# Design review: a minibinder against a C-type lysozyme inhibitor domain protein

The target is a bacterial protein containing a C-type lysozyme inhibitor domain. Its binding site is a face of beta strands and adjoining loops, which a helical minibinder of 77 residues meets with its second and third helices.

Target sequence: MKFAFTAPLITLALLAGCATGPAVPTGMKAGQFVTFNCEGGKSFQARAAADGSTVRVRYDGGYELDNKGAGVYESDGWKLVTQGPGAAELIHNGKTIQKNCKAV

Starting binder sequence: SNGLSAPVLKRITEIIVEGVRKGKKRKEILKAAKNFLRPKVKEMLKKAGIKASEKEIDDKVEPGMDVATQILEAVLQ

Modelled complex:
């Protein structure tokens, strides 16, 4: 038993260690775009990077946003807030573009 | 899944490899890829006789950005 013998214990520790990066935001999937439906019939798509370092928002093009902590992703005037109740907000240049957004 | 020409794909790969080698962050590397791709998409639309808004151009760039992301993920493994 080459892989399972030493690997189960070490692999479990290493697999637990594979969660060393920040968790993906509620409703998102690593590497996959997920649609968020928002107030007013609006929507956007978002994809979390597997290492938790960014979220890419697709709304009139695509924007890669850096993880700023506490569920906030921001770059170049774009900000995505992913708060604990499962509601998200998309902000551009300080103006709310989409609010009360929930993953579908 | 390869909607990009071989020369374009080669250049995107070079941009990504160079960005990773220089220690650039994911956002910066993908921005560099977008800056290369966007003029190519704009030129393609113009040659096809399609008048496109900036929004439409940016939307048309996104499939190329998906390819760039796949290459980046492969390089970072």
């Amino acid at each position: 038993m080459k892989f399972a013998f030493t690997a189960p214990l070490i692999t479990l520790a290493l697999l637990a260690g594979c969660a060393t990066g920040p968790a993906v935001p509620t409703g998102m999937k690593a590497g996959q775009f997920v649609t968020f439906n928002c107030e007013g019939g609006k929507s956007f798509q978002a994809r979390a990077a597997a290492d938790g370092s960014t979220v890419r928002v697709r709304y009139d093009g695509g924007y890669e946003l850096d993880n700023k902590g506490a569920g906030v992703y921001e770059s170049d005037g774009w900000k995505l807030v992913t708060q604990g109740p499962g509601a998200a907000e998309l902000i551009h240049n300080g103006k709310t573009i989409q609010k009360n957004c929930k993953a579908v | 899944s390869n909607g990009l020409s071989a020369p374009v794909l080669k250049r995107i790969t070079e941009i990504i490899v160079e960005g990773v080698r220089k220690g650039k962050k994911r956002k910066e590397i993908l921005k560099a890829a977008k800056n290369f791709l966007r003029p190519k998409v704009k030129e393609m639309l113009k040659k096809a006789g399609i008048k496109a808004s900036e929004k439409e151009i940016d939307d048309k760039v996104e499939p190329g950005m998906d390819v760039a992301t796949q290459i980046l993920e492969a390089v970072l493994q």

The site is highly charged. The target's strands present R47, R56 and R58 along with T54, G62, E64 and D66, while its loops supply A49, D60, G61 and D76.

All structures and outcomes here are computed, and none has been checked by experiment. Each step mutates the best design so far, called the reference, and is compared with it.

## Step 1: R26H

R26H replaces an arginine in binder helix 2 that rests against target A49 and T54 and forms a salt bridge with target D51. Given this mutation, the variant is expected to fall far short of the reference in binding. No reliable pose emerges, but histidine plausibly lacks the reach and charge needed here. R26 stays.

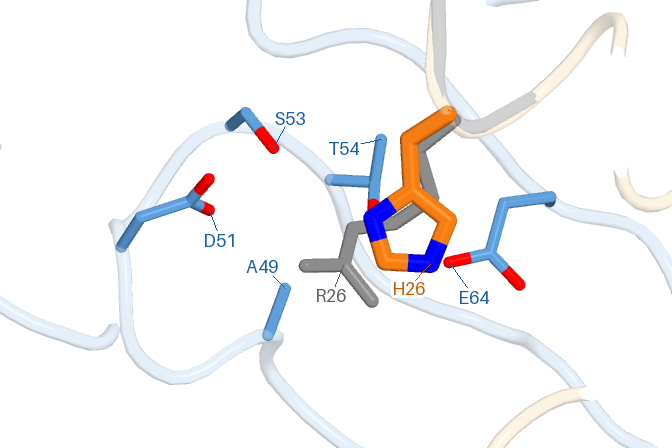
R26H, laid onto the earlier design's pose near target A49, D51 and T54, with the old side chain gray, the new one orange and target residues blue. These views use one predicted model apiece and draw its polar contacts as dashes; only those that persist from model to model count as bonds in the text.

## Step 2: L30A

L30A trims a helix 2 leucine that lies against target E64. The predicted consequence is greatly weakened binding, so L30 stays. The model cannot place this variant with confidence, perhaps because alanine leaves a gap between helix and strand.

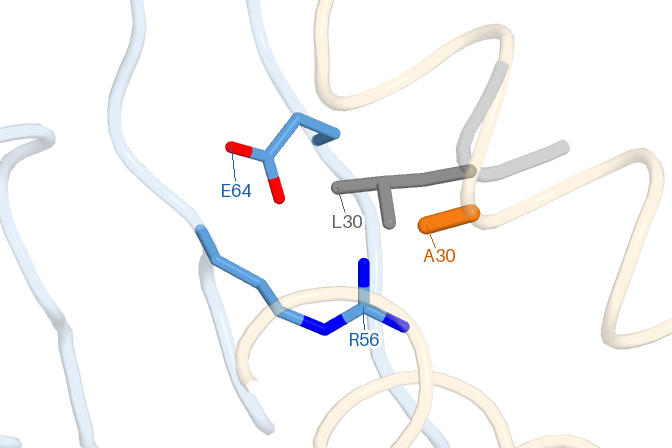
L30A, laid onto the earlier design's pose near target R56 and E64.

## Step 3: D58E

D58E lengthens an acidic side chain in binder helix 3 that only grazes target D60 and G61. Per the model, it probably impairs recognition severely, and it is dropped. The pose becomes uncertain, and the aspartate's marginal contacts do not explain so large a loss.

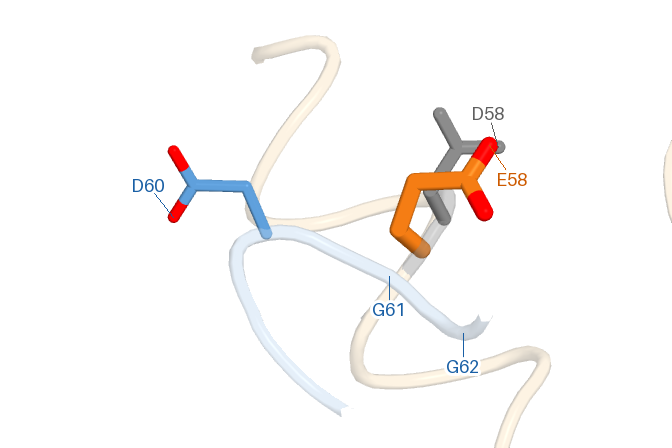
D58E, laid onto the earlier design's pose near target D60, G61 and G62.

## Step 4: E62L

E62L replaces a helix 3 glutamate that pairs with target R56 and R58, lies against target R58, G61 and G62, and hydrogen-bonds to that last glycine's backbone. Given leucine, the variant is expected to bind far less well than the reference. It has no dependable pose, likely because a hydrocarbon side chain can supply neither salt bridges nor hydrogen bonds. E62 stays.

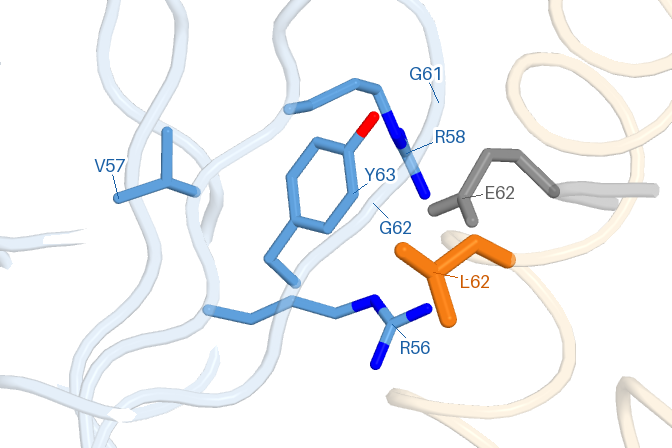
E62L, laid onto the earlier design's pose near target R56, R58, G61 and G62.

## Step 5: K27A

K27A removes a helix 2 lysine that contacts target E64, D66 and S75, forming a salt bridge with the aspartate. The computed consequence is stronger binding, and this variant becomes the reference.

A27 touches only target E64. Binder R26 trades its salt bridge with target D51 for one with target E64 and gains a hydrogen bond to target T54, while binder K34 gains one to the backbone of target G62. Removing the lysine's charge may free E64 to pair with the arginine.

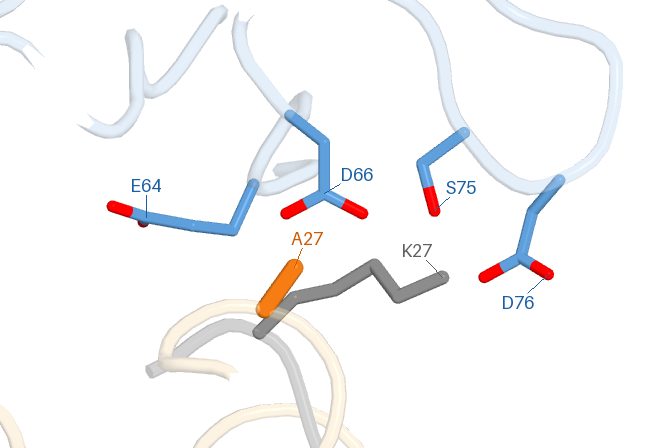
K27A beside target E64, D66, S75 and D76.

## Step 6: M65W

M65W puts a bulky ring in place of a helix 3 methionine that lightly brushes target R56. Per the model, it probably impairs recognition, so M65 stays.

W65 contacts target R56, G62, Y63 and E64, and the binder shifts. New contacts appear, including a salt bridge from binder D59 to target R58, but binder E62 loses its bridge to that arginine. Binder R26 also leaves target A49, and D59 loses its hydrogen bond to target G61. The ring seems to fit only by displacing more useful interactions.

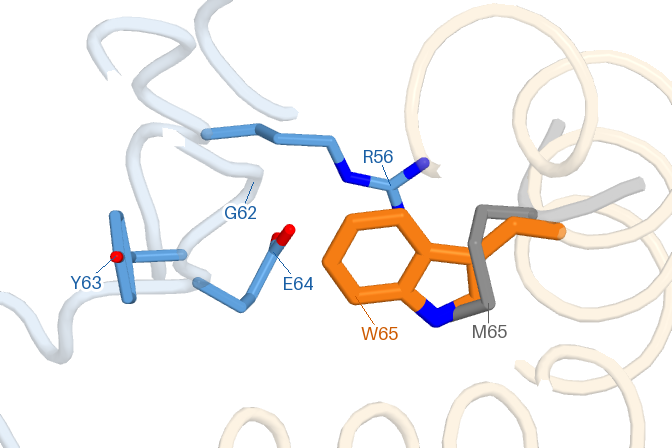
M65W near target R56, G62, Y63 and E64, with the old binder laid onto the new pose.

## Step 7: K55H

K55H changes a helix 3 lysine that sits against target D60. Given histidine, the variant is expected to roughly equal the reference in binding, and it is not adopted. H55 keeps the contact and hydrogen-bonds to D60, suggesting that either polar side chain suits this loop.

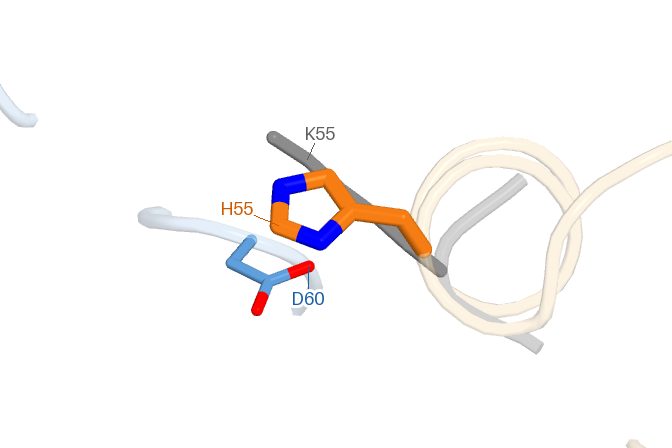
K55H beside target D60.

## Step 8: L30K

L30K places a positive charge where the binder's leucine meets target E64. The modelled consequence is much weaker binding, and L30 again stays. No trustworthy pose results, despite the opposite charges. Taken with L30A, this suggests that the position needs nonpolar bulk.

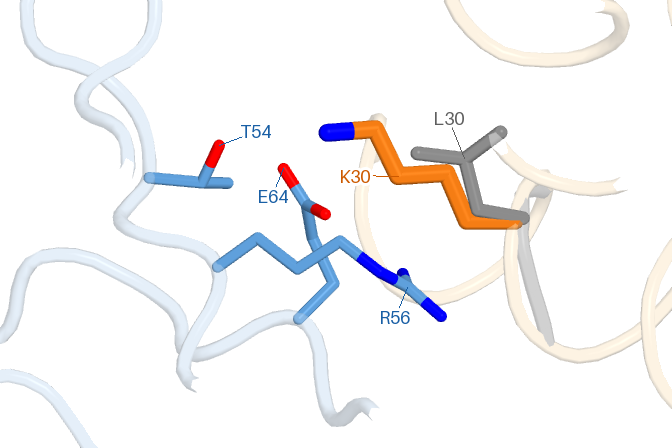
L30K, laid onto the earlier design's pose near target T54, R56 and E64.

## Step 9: K34T and T69Q

K34T replaces a helix 2 lysine hydrogen-bonded to the backbone of target G62, and T69Q replaces a helix 3 threonine hydrogen-bonded to target R47. Per the model, the pair probably harms recognition greatly, and neither is kept. The binder's placement is uncertain. Altered side-chain lengths could break both bonds, but the loss cannot be assigned to either mutation.

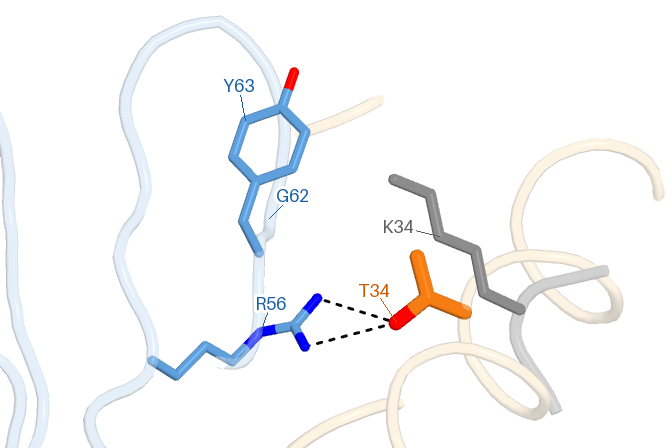
K34T near target R56, G62 and Y63.

## Step 10: A27L

A27L enlarges the helix 2 alanine that touches target E64. Given leucine, the variant is expected to bind about as well as the reference, which keeps A27. L27 also reaches target D66 and S75, and binder K31 gains a hydrogen bond to target S75. Since bulk is tolerated, the original lysine's drawback was more likely its charge than its size.

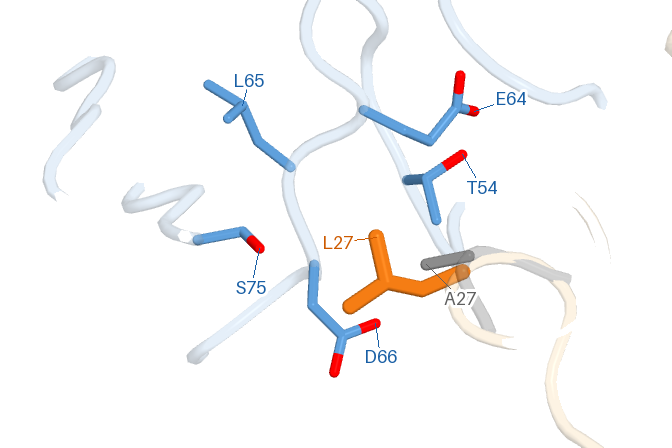
A27L near target E64, D66 and S75, with the old binder laid onto the new pose.

## Step 11: D59N

D59N neutralizes a helix 3 aspartate that hydrogen-bonds to the backbone of target G61. The predicted consequence is strengthened binding, and the mutation joins the reference. N59 keeps that bond and settles against target D60, although binder R26 now lies near the like-charged target R47. Relief of repulsion between binder D59 and target D60 is a likely reason for the gain.

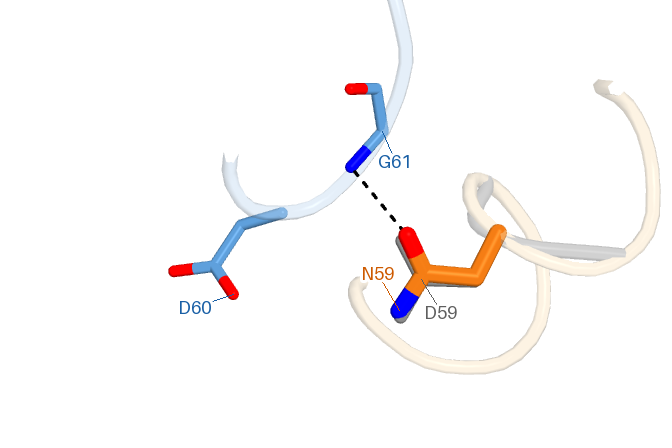
D59N near target D60 and G61, with the old binder laid onto the new pose.

## Step 12: G3Y and E28D

G3Y alters a loop near the binder's N terminus, and E28D shortens an acidic side chain in helix 2. Neither original residue contacts the target consistently. Per the model, the pair probably enhances recognition, and both are carried forward. Y3 and D28 make no lasting target contact either, so contacts do not explain the gain, and neither mutation can be credited alone.

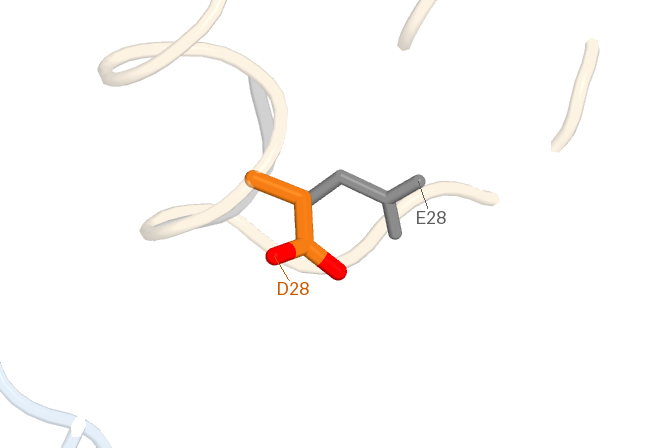
E28D, with no target residue close enough to be drawn.

## Step 13: R26Q

R26Q replaces the binder arginine that now lies against target A49 and T54, hydrogen-bonds to the latter and pairs with target E64. Given glutamine, the variant is expected to fall short of the reference in binding, so R26 stays. Q26 hydrogen-bonds to target D51 and S53 instead, and binder T69 gains packing against target R47. These contacts apparently cannot replace those of a long, positive side chain.

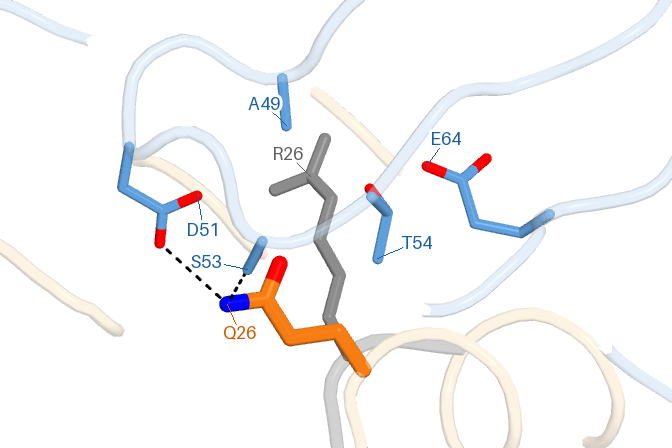
R26Q among target A49, D51, S53, T54 and E64.

## Step 14: K34Q

K34Q substitutes a neutral amide for the helix 2 lysine that bonds to the backbone of target G62. The computed consequence is improved binding, making this variant the reference. Q34 preserves the backbone bond and adds a hydrogen bond to target R56. Glutamine can both donate and accept hydrogen bonds, which probably suits an arginine neighbor better than another positive charge does.

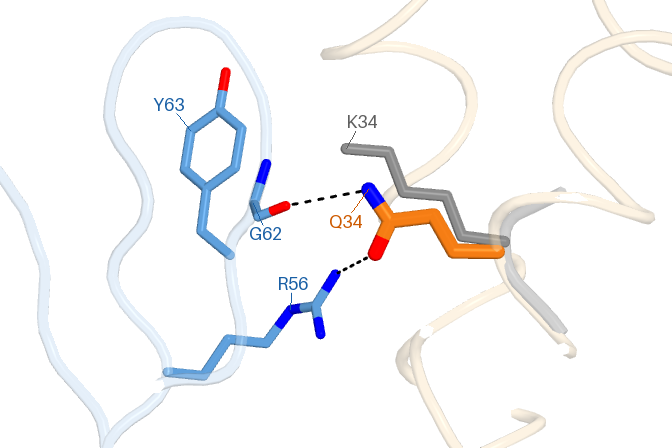
K34Q beside target R56, G62 and Y63.

## Step 15: N59T

N59T replaces the helix 3 asparagine that contacts target D60 and bonds to the backbone of target G61. Per the model, it probably leaves recognition intact, and the reference keeps N59. T59 only skims those two residues, which suggests that losing the negative charge matters more here than keeping the hydrogen bond.

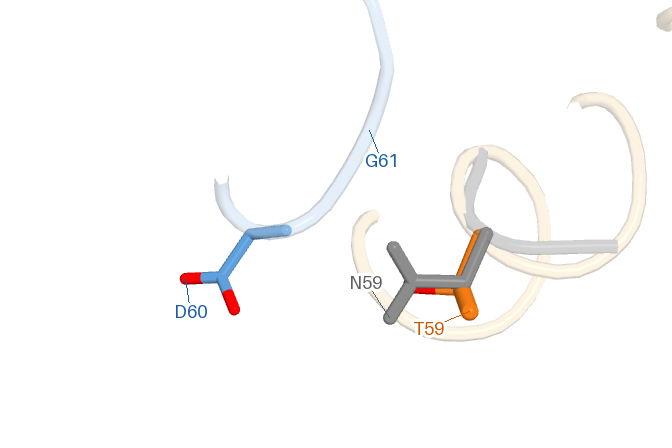
N59T beside target D60 and G61.

## Step 16: E62D and M65E

E62D shortens the binder glutamate that links target R56, R58 and the G62 backbone, while M65E puts an acid in place of the methionine resting on target R56. Given both, the variant is expected to trail the reference in binding by a wide margin, and it is set aside.

D62 still pairs with target R58 but loses target R56, G61 and G62, while E65 forms a salt bridge with R56. The shorter reach at position 62 may be responsible, though the two effects are not separated.

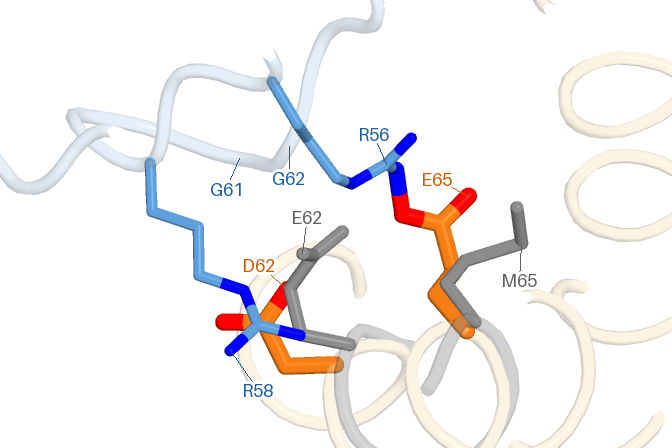
E62D and M65E near target R56, R58, G61 and G62.

## Step 17: E62N

E62N makes that same glutamate, the partner of target R56, R58, G61 and G62, shorter and neutral. The predicted consequence is weakened binding, so E62 stays. N62 merely rests against target R58. Binder K55 and N59 lose contact with target D60, while binder D58 moves against target G61. Losing the salt bridges probably unsettles this stretch of helix 3.

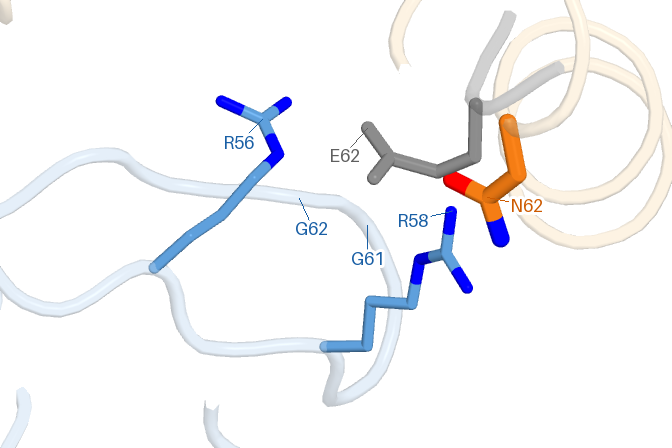
E62N near target R56, R58, G61 and G62.

## The design with G3Y, K27A, E28D, K34Q and D59N

The best design overall is the reference set in step 14. It is predicted to bind far better than the start, and its interface is modelled with confidence.

Final binder sequence: SNYLSAPVLKRITEIIVEGVRKGKKRADILKAAQNFLRPKVKEMLKKAGIKASEKEIDNKVEPGMDVATQILEAVLQ

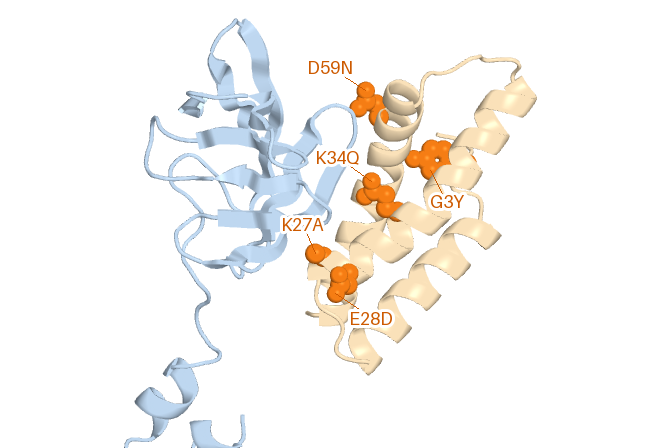
The whole final complex, with the target pale blue, the binder pale orange and the side chains that differ from the start as orange spheres.

## What this target wants from a binder

The predictions favor an interface carried by binder R26, L30 and E62. Position 26 calls for a long, positive side chain reaching target T54 and E64, and position 30 for nonpolar bulk against target E64. Position 62 calls for a glutamate spanning target R56, R58 and the G62 backbone.

Around these, the predictions favor neutral residues: alanine or leucine at binder position 27, glutamine at 34, and asparagine or threonine at 59. Position 55 accepts lysine or histidine. Binder K31 pairs with target D76, binder D66 with target R47 and R58, and binder T69 bonds to target R47, though none is tested alone. Y3 and D28 are favored as a pair, for reasons the contacts do not reveal.

The predictions argue against shortening or neutralizing binder R26 or E62, and against lysine at 27, alanine or lysine at 30, glutamate at 58, aspartate at 59 and tryptophan at 65. Even on this charged surface, an extra salt bridge or a broader contact is not expected to help if it disturbs the interactions of R26 and E62.